Side-chain substitutions in a nanobody against Cytospin-A

The surface of Cytospin-A (from Clupeocephala) covered by this nanobody was mostly helical and drew on three stretches of the chain. One presented tyrosine, leucine, proline, serine and histidine, another offered a small nonpolar patch, and the third was the C-terminal run of histidine, phenylalanine, glutamate and methionine. All structures and binding outcomes described here were computed, and none was measured.

Target sequence: QDGFNMLLRRHGGSKRNSLLRWCQSRTQGYKNIDITNFSSSWADGLAFCAVYHSYLPSHISYSTLAPENKRENLGLAFKTGEAVGIGRTLTVEEMLRADGPNWQRVLGYVESIYRHFEM

Starting nanobody: QVQLVESGGGLVQAGGSLRLSCAASGLTSSIKAMGWFRQAPGKEREFVAAILRGGVAEYADSVKGRFTISRDNSKNTQYLQMNSLKPEDTAVYYCAASRRHQLRRESAYAYWGQGTQVTVSS

In silico complex, binder last:
């Protein structure tokens, strides 16, 4: 808890950029990952799966996942998070909206993953 | 703040079983994950298994299906059941505890036991 708040203080409120860099670092080397934002980069669910796999590789068989299976990827990610106590604050349906996912809600969920594992 | 005491190591024939125990004392409410690492002669220490307070566990590929980690919260004690032991499992096994929900990363573990020797004869 305090560690994340210290991170925010050091970066002067650029929490979005700091969290984005963290996501990119955790997912370095993962196939089909190109995280540049908190909206479209997360829509197929693979970015969530990769972040979770980086901490829980026995719970996600990342090598078998495909970007076209968006609903399945998102479901697996949110189920994995729930299993370790990360609140399910995003729904698969909102991630698959035609106008794209809400970046502020994705940011909030990703922040909760960071706080869970790094704090 | 937290002390970890391992027991249960020893000599066993290949194919046999051992059960390691690790009792935690002190400020144990701060512990979110506990795990086992091992170090064979001439090798770097490697992850074996770990479990979150909530029961979710991770295993190294080399032991998956043969080793089971469990926790008795009422005794602040964790167990590593090691079945189908192989000579390559020979190592000093260390119990470790983390204040973070990190299972596999060694640097996240703040507290360490002294280690217990496991020797598997062929």
């Amino acid at each position: 808890q305090d560690g994340f708040n210290m991170l925010l203080r050091r970066h002067g409120g650029s929490k979005r950029n700091s969290l984005l860099r963290w996501c990119q670092s955790r997912t370095q080397g993962y196939k089909n990952i190109d995280i540049t934002n908190f909206s479209s980069s997360w829509a197929d669910g693979l970015a969530f799966c990769a972040v979770y796999h980086s901490y829980l590789p026995s719970h996600i068989s990342y090598s078998t996942l495909a970007p076209e299976n968006k609903r399945e990827n998102l479901g697996l990610a949110f189920k994995t998070g729930e299993a370790v106590g990360i609140g399910r604050t995003l729904t698969v349906e909102e991630m698959l909206r035609a106008d794209g996912p809400n970046w502020q809600r994705v940011l909030g969920y990703v922040e909760s993953i960071y706080r869970h594992f790094e704090m | 703040q937290v002390q970890l005491v391992e027991s249960g190591g020893g000599l066993v024939q290949a194919g046999g079983s051992l059960r390691l125990s690790c009792a935690a004392s002190g400020l144990t409410s701060s512990i979110k994950a506990m795990g086992w690492f091992r170090q064979a002669p001439g090798k770097e220490r490697e992850f074996v298994a770990a479990i979150l307070r909530g029961g979710v566990a991770e295993y190294a590929d080399s032991v998956k299906g043969r080793f089971t980690i469990s926790r008795d919260n009422s005794k602040n004690t964790q167990y590593l059941q090691m079945n189908s032991l192989k000579p390559e499992d020979t190592a000093v096994y260390y119990c470790a505890a983390s204040r973070r929900h990190q299972l596999r990363r060694e640097s996240a573990y703040a507290y360490w036991g002294q280690g217990t020797q496991v020797t598997v004869s062929s």

Residues are numbered sequentially along each chain, not by an antibody convention. The starting nanobody met the target through CDR2 (Leu52, Val56, Glu58) and CDR3 (His101, Gln102, Arg104, Arg105). Every substitution was in the nanobody, and each variant was made from and compared with the current lead, the best design up to that point.

1. Arg100Leu made computed binding go down sharply. Arg100, in CDR3, had only grazed target Phe117 and Glu118, yet the variant could not be placed reliably on the target. Such faint contacts did not explain so large a loss, and the starting design remained the current lead.

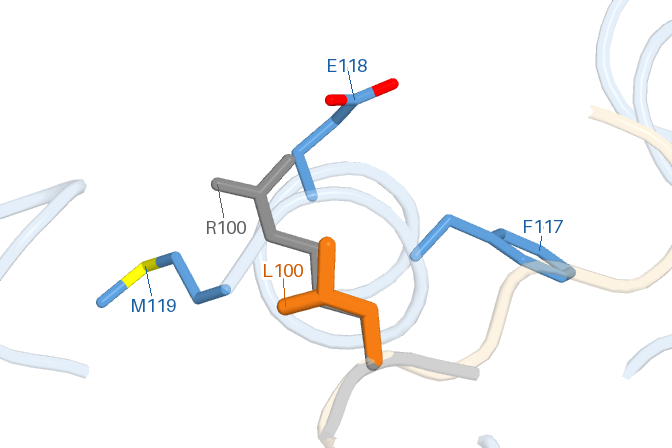
Arg100Leu laid onto the earlier pose near target Phe117, Glu118 and Met119, with the old side chain gray, the new one orange and target residues blue. Dashes in these pictures mark polar contacts in a single prediction; the description keeps to bonds found in a majority of the models.

2. Gln102Ile was computed to be strongly unfavorable. In CDR3, Gln102 had rested against target Tyr55 and formed hydrogen bonds with Glu118 and the backbone of Phe117. An isoleucine side chain cannot make these bonds, which may be why no dependable binding geometry emerged.

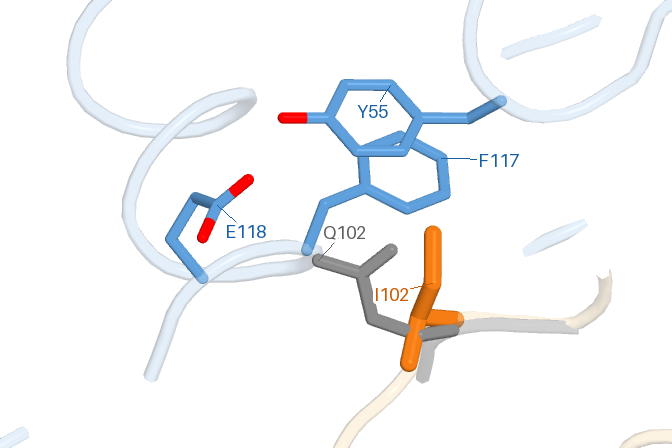
Gln102Ile laid onto the earlier pose, with target Tyr55, Phe117 and Glu118.

3. His101Asn was predicted to stabilize the complex, and this variant became the current lead. Like the histidine before it, the CDR3 asparagine lay against target His116 and hydrogen-bonded to its backbone. The smaller polar side chain may have fitted more easily, but the unchanged contacts did not reveal the cause.

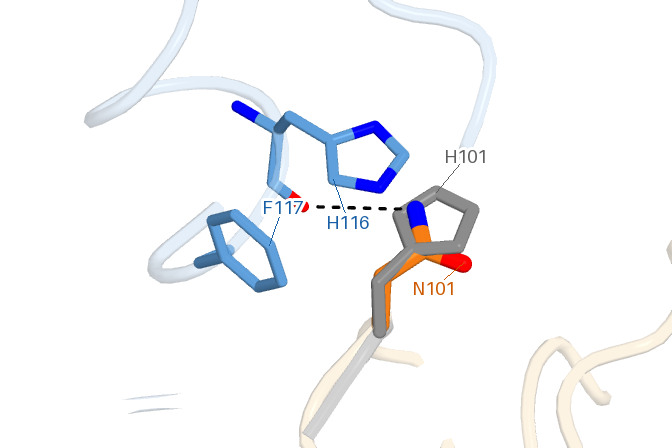
His101Asn beside target His116 and Phe117.

4. With Val56Ile and Arg104Leu together, computed binding went up greatly, and both were carried forward. Ile56 in CDR2 kept valine's contacts with target His59 and Val84, while Leu104 in CDR3 replaced arginine against target Pro57. Elsewhere, binder Arg100 gained a salt bridge to target Glu118, and binder Glu58 lost its packing against target His59. Isoleucine offers more nonpolar surface than valine, and leucine plausibly suited the proline ring, but neither substitution could be credited separately.

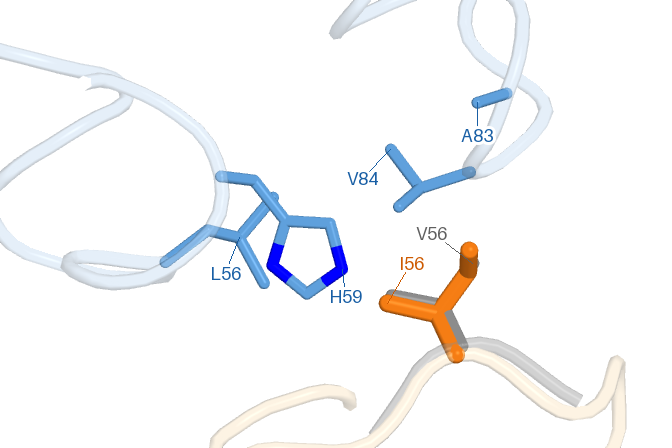
Val56Ile among target Leu56, His59, Ala83 and Val84.

5. Leu104Phe was predicted to destabilize the complex severely, so leucine stayed. Both side chains lay against target Pro57, and the contacts alone did not account for the difference. A rigid aromatic ring may have fitted poorly where the more flexible leucine and arginine had been accommodated.

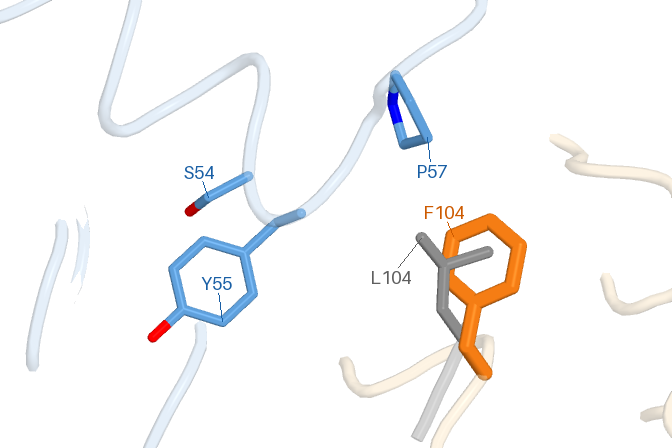
Leu104Phe near target Ser54, Tyr55 and Pro57.

6. The pair Glu58Arg and Gln102Thr was computed to be highly unfavorable. In CDR2, Glu58 had nestled against target Leu56, Pro57 and Ser58, with hydrogen bonds to His59 and to both the side chain and backbone of Ser58. Arginine replaced a hydrogen-bond acceptor with a longer, positive donor, while threonine was probably too short to reach Gln102's partners, target Phe117 and Glu118. The variant had no reliable placement, and either change could have been responsible.

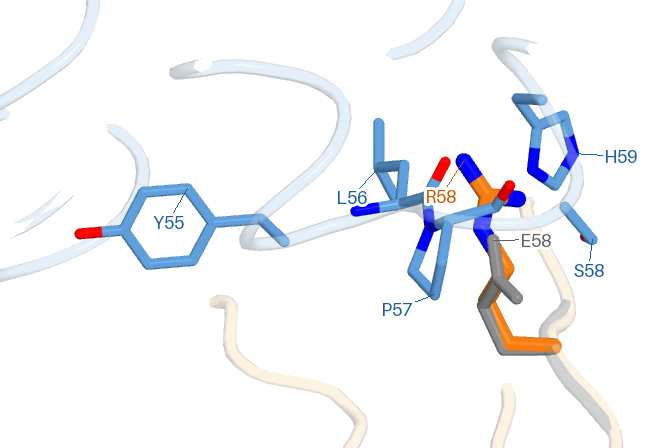
Glu58Arg laid onto the earlier pose, beside target Tyr55 through His59.

7. Computed binding went down steeply with Asn101Phe. In the current lead, Asn101 touched target His116 and Phe117 and hydrogen-bonded to the His116 backbone, whereas phenylalanine kept only the packing against His116. Binder Arg105 gained a salt bridge to target Glu118 as binder Arg100 stopped packing against that residue. Since both histidine and asparagine had supplied the backbone hydrogen bond, its loss was a likely cause.

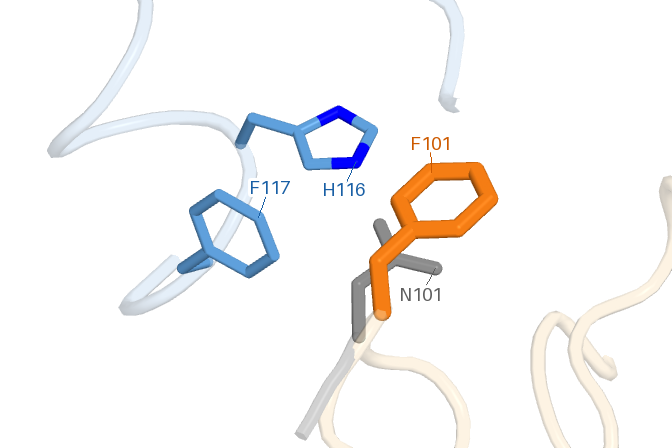
Asn101Phe beside target His116 and Phe117.

8. Ala57Thr combined with Glu58Lys was predicted to destabilize the complex greatly. Ala57, in CDR2, had only brushed target Ser58 and His59, whereas Glu58 had hydrogen-bonded to both. No trustworthy arrangement was found for the variant. Lysine's inability to accept those bonds offered an explanation, although the branched threonine might also have contributed.

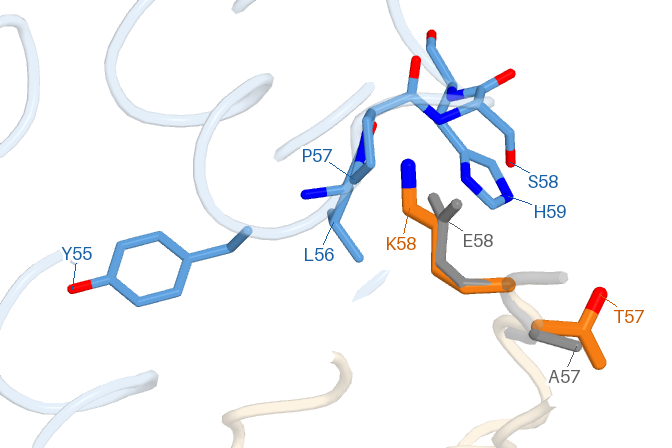
Glu58Lys and Ala57Thr laid onto the earlier pose, beside target Tyr55 through His59.

9. Arg105Glu left computed binding essentially unchanged and was not adopted. In the current lead, Arg105 of CDR3 sat near the like charge of target Arg26 and lacked the salt bridge to target Glu118 seen in the starting design. Glutamate removed the possible repulsion but made no lasting target contact, suggesting that this position contributed little here.

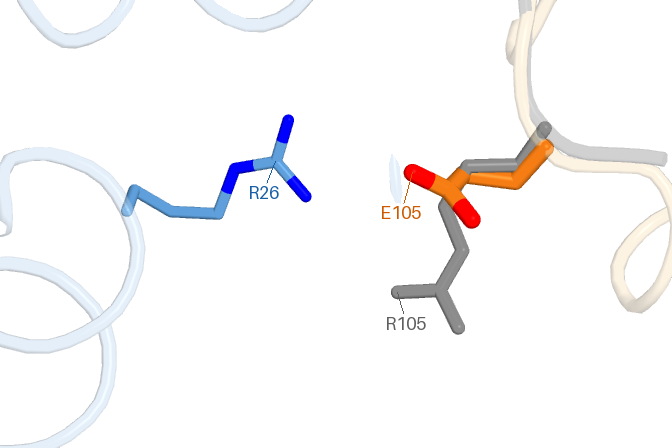
Arg105Glu with target Arg26.

10. For Glu58Ala with Asn101Gly, computed binding went down by a wide margin. These substitutions removed the side-chain groups that had hydrogen-bonded to target Ser58 and His59 and to the backbone of target His116. The variant could not be positioned with confidence, perhaps because both loops had lost a polar anchor, but the two effects could not be separated.

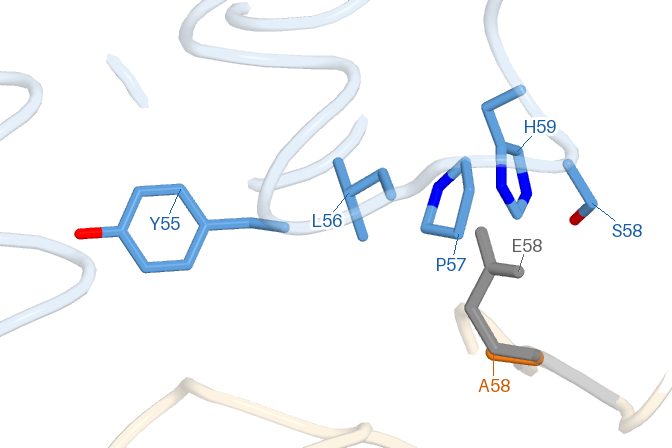
Glu58Ala laid onto the earlier pose, beside target Tyr55 through His59.

11. Together, Leu52Val and Gln102Arg were computed to be very unfavorable. Leu52 in CDR2 had leaned on target Val84, and Gln102 had linked target Tyr55, Phe117 and Glu118. The new geometry was too uncertain to assign contacts. Valine may have fallen short of its nonpolar partner, or arginine may have failed to reproduce the amide's hydrogen bonds despite having a charge complementary to Glu118.

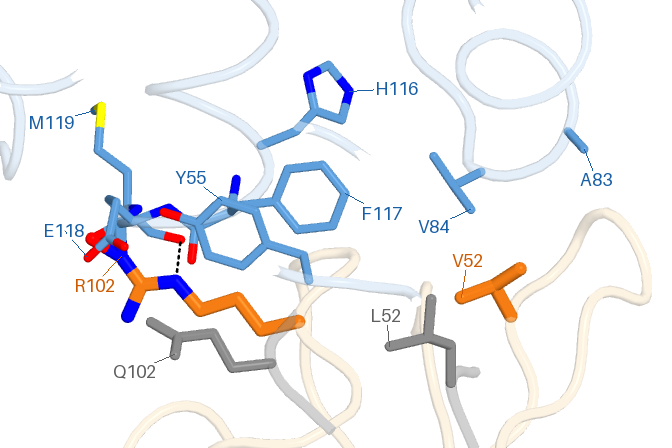
Gln102Arg and Leu52Val with target Tyr55, Ala83, Val84 and His116 through Met119.

12. The variant carrying Ala57Asp and Gln102Tyr was predicted to destabilize the complex. Asp57 made a backbone hydrogen bond to target His59, while binder Glu58 lost its own bond to that residue. Tyr102 lay against target Tyr55 and Glu118 and hydrogen-bonded to Arg26, but lacked glutamine's bonds to Phe117 and Glu118. Binder Asn101 gained a hydrogen bond to target His116 and lost its packing against Phe117. The new interactions apparently did not repay those given up.

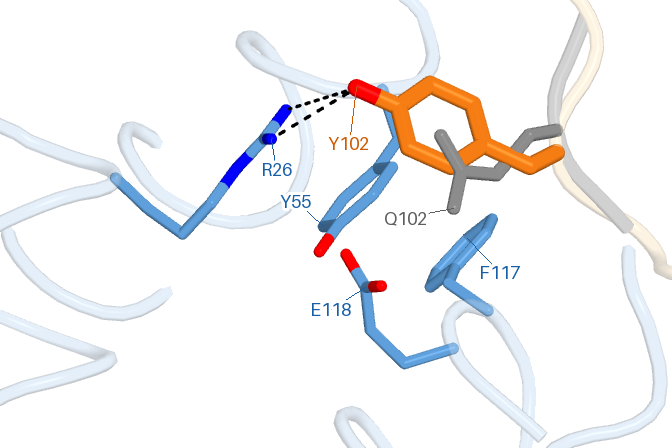
Gln102Tyr among target Arg26, Tyr55, Phe117 and Glu118.

13. Ala57Ser with Glu58Leu sent computed binding far down. Alanine had made little contact, so the more conspicuous loss was glutamate's hydrogen bonding to target Ser58 and His59. Leucine offers similar bulk without the carboxylate, and the lack of a credible bound geometry suggested that bulk was insufficient. An effect of the serine could not be excluded.

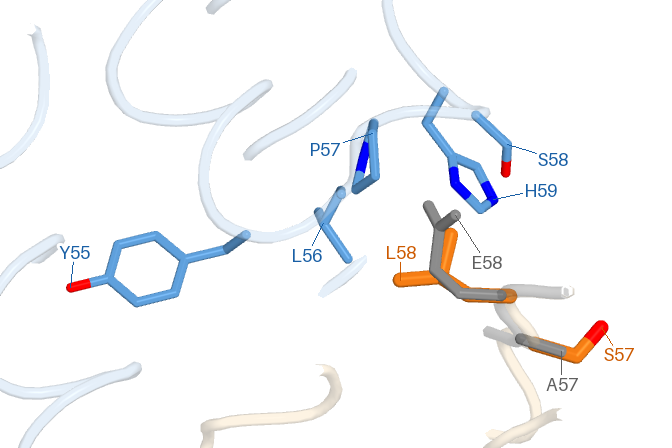
Glu58Leu and Ala57Ser laid onto the earlier pose, beside target Tyr55 through His59.

14. Arg100Pro was computed to be strongly unfavorable. In the current lead, Arg100 lay against target Glu118 and formed a salt bridge with it, whereas the variant had no well-defined placement. Besides removing the charge, proline restricts the backbone and lacks an amide hydrogen, so it may have distorted CDR3 just ahead of Asn101 and Gln102.

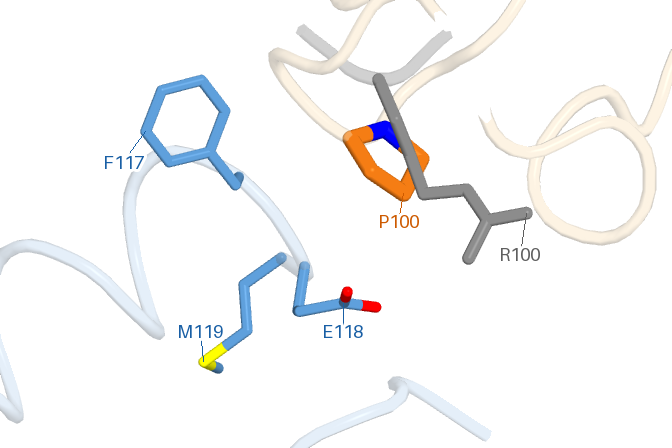
Arg100Pro laid onto the earlier pose, near target Phe117, Glu118 and Met119.

15. With Arg100Leu and Arg105Asn, computed binding went up, and the variant became the current lead. Leu100 exchanged the salt bridge to target Glu118 for nonpolar contact with target Met119. Asn105 made no persistent target contact but removed a positive charge near target Arg26. Arg100Leu alone had been computed to be very unfavorable in the starting design, so its effect apparently depended on context, whether Asn105, the substitutions adopted in between, or both.

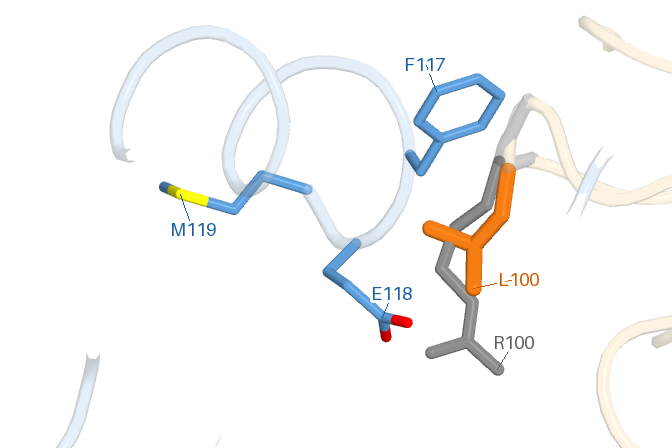
Arg100Leu beside target Phe117, Glu118 and Met119.

The best design overall carried Val56Ile, Arg100Leu, His101Asn, Arg104Leu and Arg105Asn, and its computed binding was far above that of the start. Its confidently predicted interface also included a hydrogen bond from Lys32 in CDR1 to the backbone of target Met119.

Final nanobody: QVQLVESGGGLVQAGGSLRLSCAASGLTSSIKAMGWFRQAPGKEREFVAAILRGGIAEYADSVKGRFTISRDNSKNTQYLQMNSLKPEDTAVYYCAASRLNQLLNESAYAYWGQGTQVTVSS

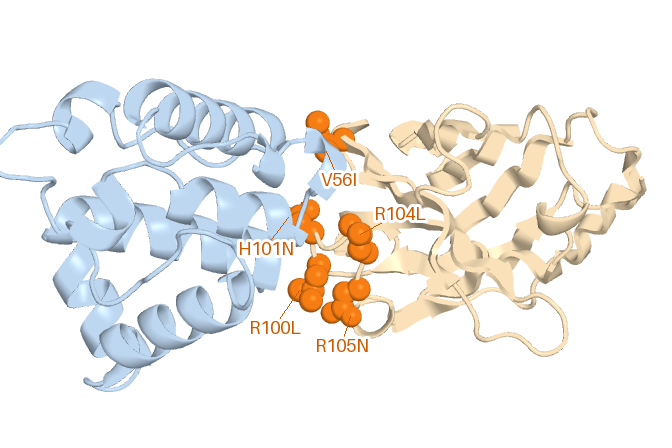
The whole final complex, with the target pale blue, the nanobody pale orange and side chains that differ from the start shown as orange spheres.

Against this target, the predictions favored three polar anchors on the binder: Glu58 for target Ser58 and His59, Asn101 for the backbone of target His116, and Gln102 for target Tyr55, Phe117 and Glu118. Around them they favored aliphatic side chains, with Leu52 and Ile56 on target Val84, Leu104 on target Pro57 and, in the final context, Leu100 on target Met119. Position 105 appeared to need no target contact and ended as a neutral asparagine.

The predictions disfavored phenylalanine at binder positions 101 and 104, proline at 100, and every variant that replaced Glu58 or Gln102. Glu58 was only ever replaced alongside another residue, and the new aliphatic side chains were all adopted in paired substitutions, so those preferences were less firmly established than the one for Asn101.